# Editing an antibody against a Streptomyces peptidoglycan binding-like domain

The starting design is an antibody Fv that sits with loops from both chains against its target, a peptidoglycan binding-like domain-containing protein from Streptomyces.

Starting design: VH: QVQLVQSGAEVKKPGASVKVSCKASGYNFTRSFIHWVRQAPGQGLEWMGYIFPGPGTTKYNEKFKGKATMTSDTSASTAYMELSSLRSDDTAVYYCARKTFSVNGLDYWGQGTTVTVSS VL: DIVMTQSPSTLSASVGDRVTITCKASQSIDDRLAWYQQKPGKAPKLLISDASTLQSGVPSRFSGSGSGTEFTLTISSLQPDDFATYFCQQLDTAPRTFGQGTKLEIK

Target, possibly one domain of the full protein: MNPCDDYSAVATTAGTAWLPVCSGTDTSCELRRGHRSPGVLALQVSLNQCYGQGILEDGDFGPVTERALKRAQAAAGTTVDGVYGPYTRDAMLHAGTWGDERLRYDGPGGK

Numbering is sequential along each chain, and antibody residues are marked heavy or light. Heavy Phe33, Phe52 and Phe101 gather around target Leu41, which lies in a helix. Heavy Arg31 and Pro55 reach the target strands bearing Asp6, Tyr7 and Trp18, while the light chain forms salt bridges with target loop residues Arg36, Asp58 and Asp60.

All interfaces here are modelled, and the binding effects are predicted from them rather than measured. Each round edits the best design so far, called the template.

## The heavy loops and their light-chain neighbours

Round 1. How does a variant with heavy T30F in CDR-H1 and heavy F101L in CDR-H3 bind?

Result: It is predicted to bind more weakly than the template, which stays. Heavy position 30 keeps its hydrogen bond to target Tyr7, made through the backbone. Heavy Leu101 retains target Ser37, Pro38, Leu41 and Gly59 but loses Arg36, and heavy Arg31 stops resting on target Tyr7. Reduced packing may be the cause, though neither edit is tested alone.

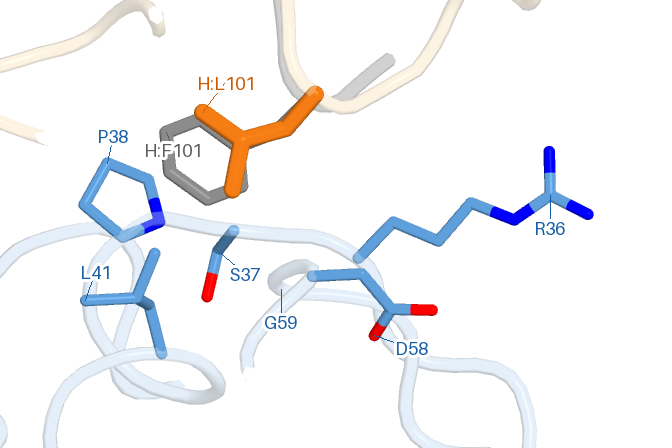
Heavy F101L, with the old side chain gray, the new one orange and target residues, including Arg36, Pro38 and Leu41, blue. Throughout, dashed lines are the polar contacts of just the one model drawn; some don't hold up in repeat predictions, and the text doesn't count them.

Round 2. How do heavy F52Y in CDR-H2 and light D92Y in CDR-L3 rate as a pair?

Result: Beneficial to predicted binding, and both enter the template. Heavy Tyr52 keeps target Leu41 but loses Tyr7, while heavy Arg31 and Pro55 lose packing against the target strands. Light position 92 trades a faint contact with target Leu56 for faint ones with Pro63 and Val64. These contacts do not explain the gain, and neither edit can be credited separately.

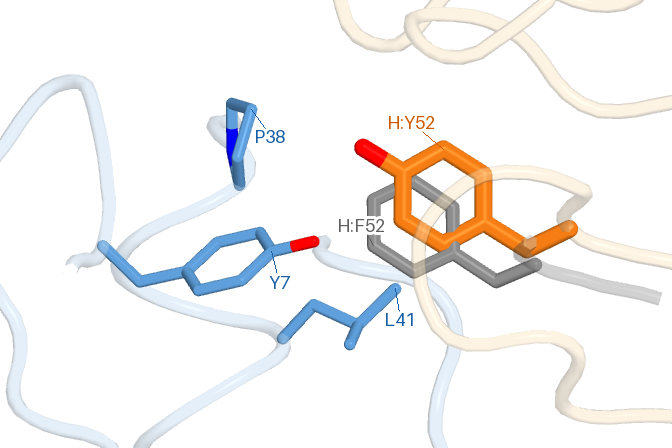
Heavy F52Y beside target Tyr7, Pro38 and Leu41.

Round 3. What does heavy N104S in CDR-H3 do to the strength of the complex?

Result: It strengthens the modelled complex and is kept. The asparagine only grazes target Arg36 and Asp60, whereas serine hydrogen-bonds to that arginine, and light Arg32 now lies against it too. The shorter side chain probably places its oxygen better for accepting the bond.

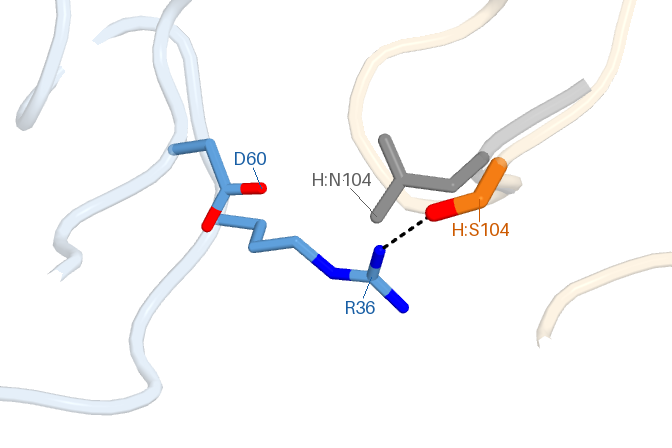
Heavy N104S beside target Arg36 and Asp60.

Round 4. What is the expected effect of heavy Y52K with light D50A in CDR-L2?

Result: They are expected to diminish binding greatly and are dropped. In the template, heavy Tyr52 covers target Leu41 and light Asp50 pairs with target Arg36. The variant cannot be placed reliably, so its contacts are unknown. Putting a charge beside a leucine and removing a salt bridge could both contribute.

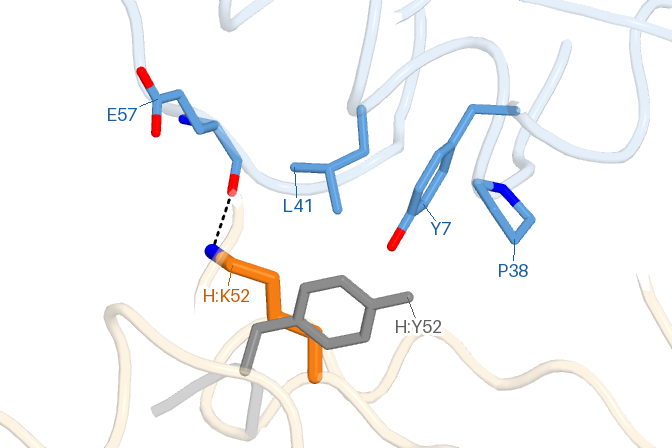
Heavy Y52K with target Tyr7, Pro38, Leu41 and Glu57.

## Around target Leu41 and Asp58

Round 5. How does the variant with heavy F33W in CDR-H1 compare with the template?

Result: Its predicted binding is weaker, so phenylalanine stays. Heavy Phe33 lies against target Leu41 and Asp58, but tryptophan keeps only the aspartate. The larger ring may fit this space poorly.

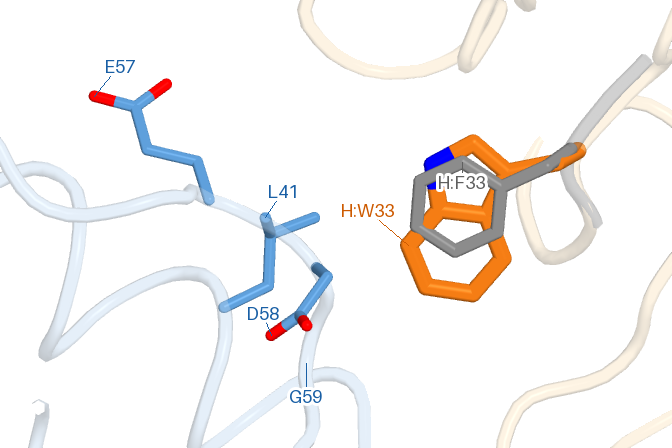
Heavy F33W beside target Leu41, Glu57, Asp58 and Gly59.

Round 6. How do heavy F101S and V103T, both in CDR-H3, rate?

Result: Very harmful, by prediction, and neither is kept. Heavy Phe101 covers target Ser37, Pro38, Leu41 and Gly59, while heavy Val103 only brushes target Arg36. No dependable arrangement emerges for the variant. Losing the ring seems the likelier cause, but the pair cannot establish that.

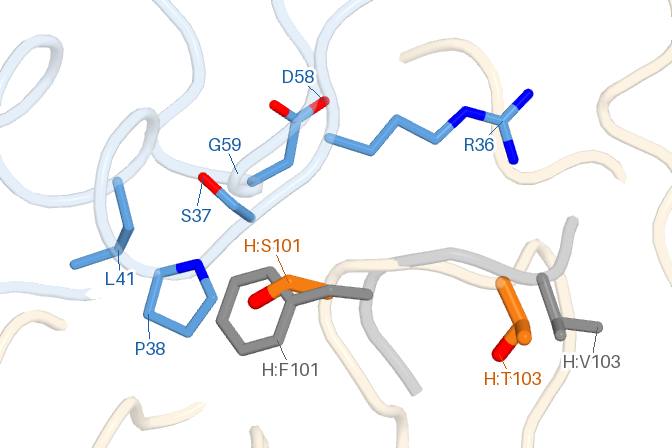
Heavy F101S and V103T with target Arg36, Pro38 and Leu41.

Round 7. What does light L91S in CDR-L3 do to the complex?

Result: It greatly weakens the modelled complex and is discarded. Neither side chain touches the target consistently. Yet target Arg36 loses its bond to heavy Ser104 and its packing with light Arg32, and target Asp58 loses light Arg96. New contacts from light Asp30 and Tyr92 do not compensate. The leucine may support the surrounding antibody loops.

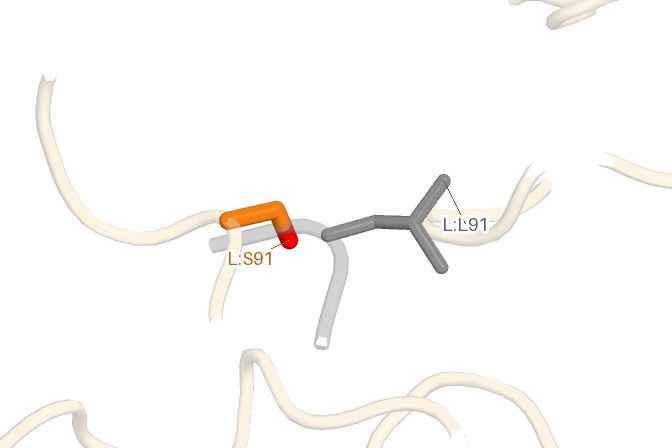
Light L91S, with no target residue near enough to draw.

Round 8. What effect is expected from heavy P55F in CDR-H2?

Result: It is expected to enhance binding greatly and joins the template. Proline hardly reaches target Tyr7, whereas phenylalanine settles against Tyr7, Trp18, Leu41 and Val45. Heavy Arg31 and Tyr52 also gain hydrogen bonds to target Tyr7. The ring appears to fill a hydrophobic patch spanning strands and helix, shielding it from water and perhaps steadying the neighbouring bonds.

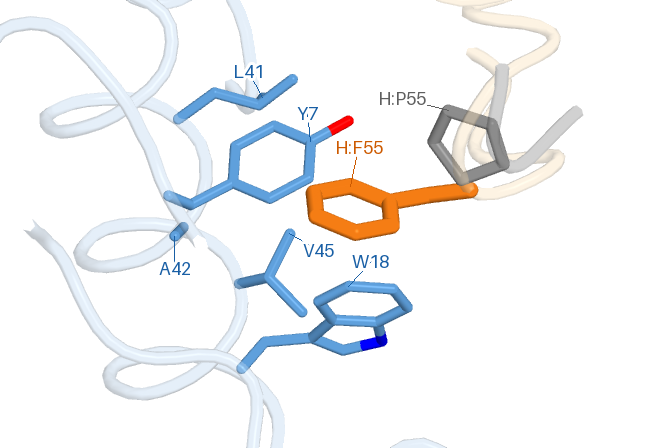
Heavy P55F beside target Tyr7, Trp18, Leu41, Ala42 and Val45.

## The target loops bearing Arg36 and Leu56

Round 9. How does a variant with heavy S104N and, in CDR-L3, light A94G bind?

Result: It is predicted to bind far more weakly, and the template stands. Asparagine gives up serine's hydrogen bond to target Arg36, and glycine lacks the methyl group that rests on target Leu56. Heavy Tyr50 loses that leucine as well. Both target loops seem less well held, despite a new salt bridge from light Asp31 to target Arg36.

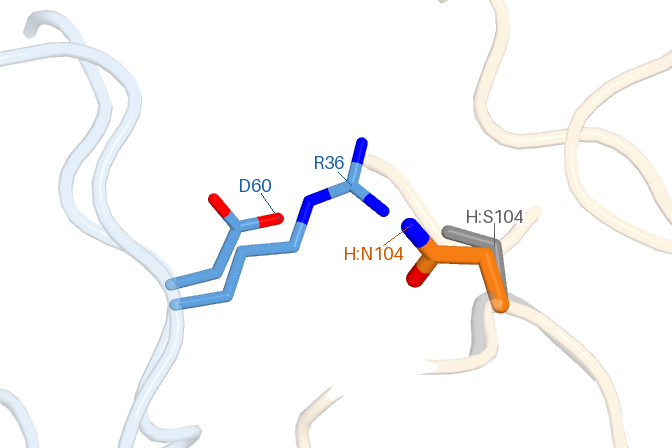
Heavy S104N beside target Arg36 and Asp60.

Round 10. How does heavy F33N rate?

Result: Very harmful to predicted binding, so it is dropped. The small, polar asparagine makes no lasting contact where phenylalanine meets target Leu41 and Asp58, and heavy Tyr50 comes away from target Leu56. The site probably needs the ring's nonpolar surface.

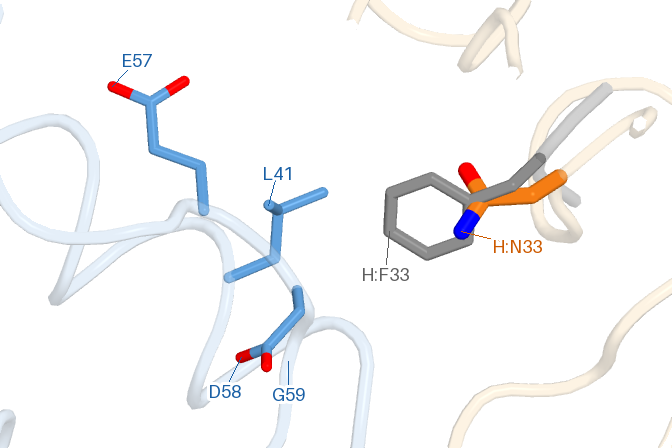
Heavy F33N with target Leu41 and Asp58.

Round 11. What does heavy F33W do to the complex now that the template carries heavy Phe55?

Result: It again weakens the modelled complex and is not kept. This time tryptophan retains both target Leu41 and Asp58, so losing the leucine contact cannot be the general explanation. Heavy Arg31 loses its bond to target Tyr7, and heavy Lys99 approaches the like-charged target Arg36. The extra bulk may shift the fit nearby.

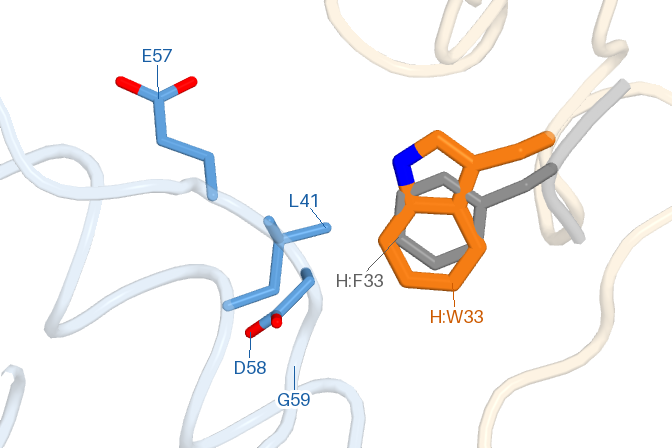
Heavy F33W with target Leu41 and Asp58.

Round 12. What is the expected effect of heavy S104N alone?

Result: It is expected to diminish binding, so serine stays. Target Arg36 loses its hydrogen bond to this position and its packing with light Arg32, reversing round 3. The setback is smaller than in round 9, suggesting that light A94G adds a cost there.

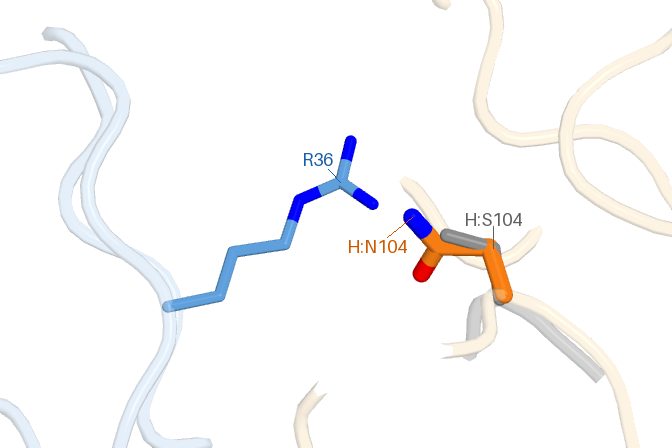
Heavy S104N beside target Arg36.

Round 13. How does a variant with light L91S and T93I, both in CDR-L3, bind?

Result: Far more weakly than the template, by prediction, and both edits are dropped. Light Ser91 now skims target Leu56 and Asp58, and light position 93 makes only glancing contact before and after. Some contacts form elsewhere, but heavy Lys59 leaves target Leu56, and target Arg36 suffers the same losses as in round 7. That again suggests a supporting role for light Leu91, leaving the isoleucine's effect unclear.

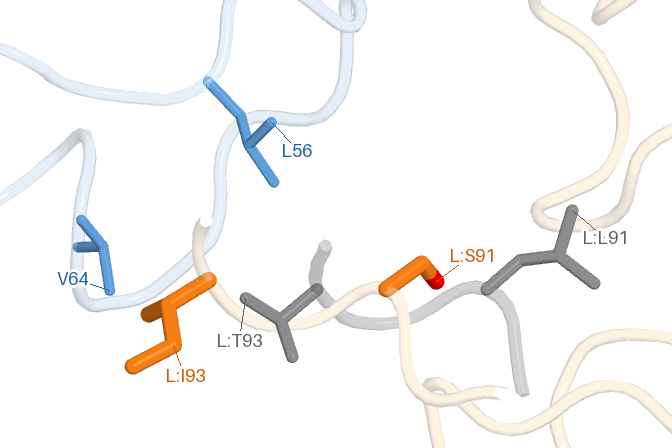
Light L91S and T93I with target Leu56 and Val64.

## The target helix and its surroundings

Round 14. How does heavy F101Y rate?

Result: Very harmful to computed binding, so phenylalanine remains. Tyrosine keeps target Ser37, Pro38, Leu41 and Gly59 and even adds Arg36, so the contacts do not account for the loss. One possibility is that its hydroxyl is removed from water without finding a hydrogen-bond partner.

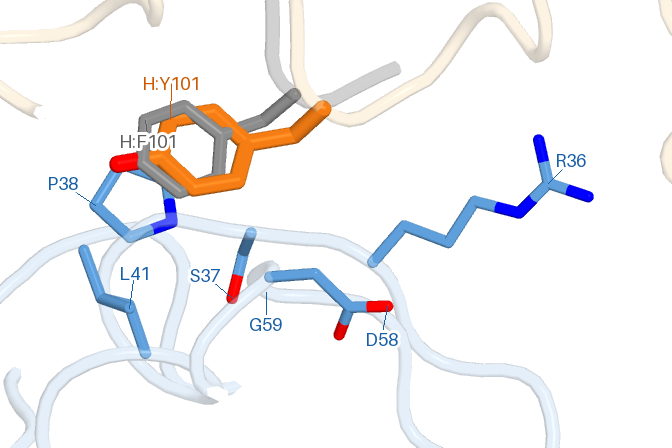
Heavy F101Y beside target Arg36, Ser37, Pro38, Leu41 and Gly59.

Round 15. What do heavy F33W and S104N together do to the complex?

Result: They greatly weaken the modelled complex and are discarded. Tryptophan still meets target Leu41 and Asp58, but target Arg36 loses hydrogen bonds to heavy position 104 and the heavy Ser102 backbone. Heavy Arg31 also loses its bond to target Tyr7. Each edit is unfavourable alone, and their costs appear to accumulate.

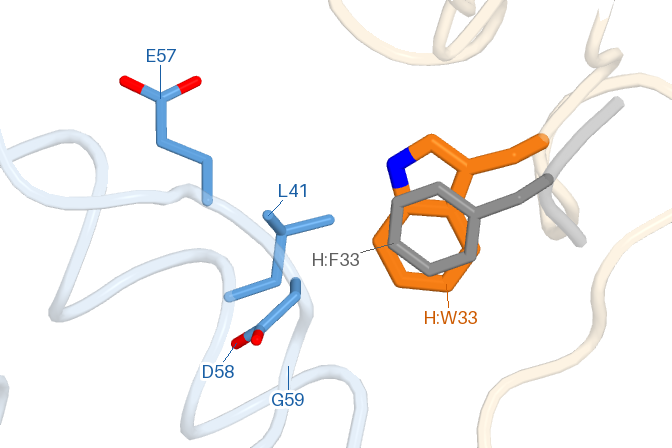
Heavy F33W near target Leu41, Glu57 and Asp58.

Round 16. What effect is expected from light R96M in CDR-L3?

Result: It is expected to leave binding about the same, and the template is unchanged. Methionine gives up the salt bridge to target Asp58 and only brushes Leu56, while heavy Ser102 and light Ala94 also lose contacts. The bridge may be worth little overall, since charged groups must shed water to pair.

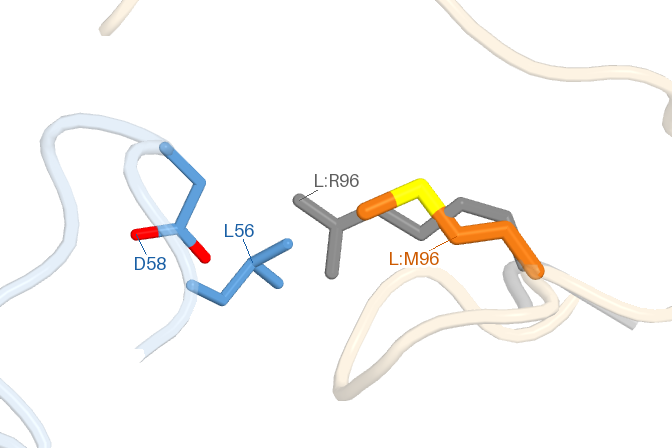
Light R96M beside target Leu56 and Asp58.

Round 17. How does the heavy F55S variant bind?

Result: It is predicted to bind more weakly, so phenylalanine stays. Serine only grazes target Tyr7 and leaves Trp18, Leu41 and Val45 untouched. The hydrogen bonds from heavy Arg31 and Tyr52 to target Tyr7 disappear too. This mirrors round 8 and supports the idea that the ring both covers the patch and helps position its neighbours.

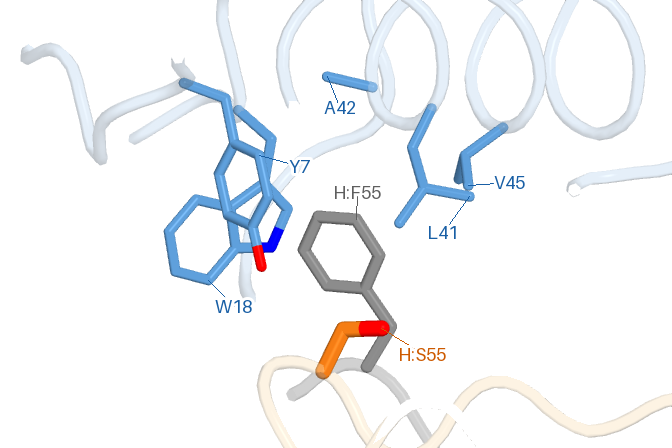
Heavy F55S with target Tyr7, Trp18, Leu41 and Val45.

## The whole interface

The best design carries heavy F52Y, P55F and N104S with light D92Y. It is predicted to bind far better than the start, and its interface is modelled with confidence.

Final design: VH: QVQLVQSGAEVKKPGASVKVSCKASGYNFTRSFIHWVRQAPGQGLEWMGYIYPGFGTTKYNEKFKGKATMTSDTSASTAYMELSSLRSDDTAVYYCARKTFSVSGLDYWGQGTTVTVSS VL: DIVMTQSPSTLSASVGDRVTITCKASQSIDDRLAWYQQKPGKAPKLLISDASTLQSGVPSRFSGSGSGTEFTLTISSLQPDDFATYFCQQLYTAPRTFGQGTKLEIK

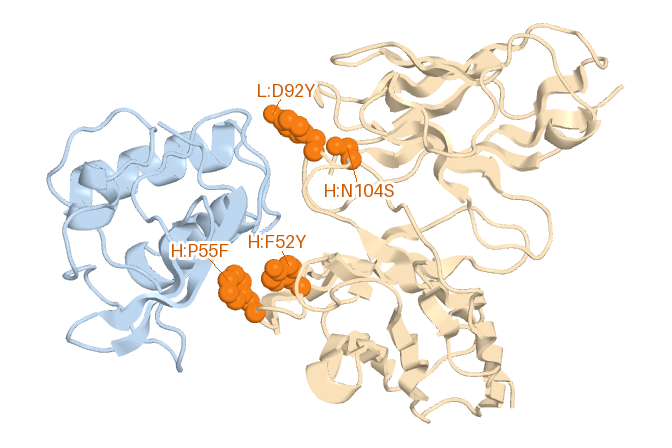
The final complex, with the target pale blue, the antibody pale orange and side chains that differ from the start as orange spheres.

What does this target want from a binder? The predictions favor aromatic rings around target Leu41: phenylalanine at heavy 33 and 101, and another at heavy 55 reaching target Tyr7, Trp18 and Val45. Heavy Tyr52 fits alongside, though its own benefit is not isolated. At target Arg36 they favor a small hydrogen-bonding partner, serine rather than asparagine at heavy 104. They also favor keeping light Leu91 despite its lack of steady target contact and, less certainly, light Asp50 and Ala94. The light Arg96 salt bridge appears dispensable.

The predictions argue against small polar replacements for the phenylalanines, and also against tryptophan at heavy 33 or tyrosine at heavy 101, where being aromatic is not enough.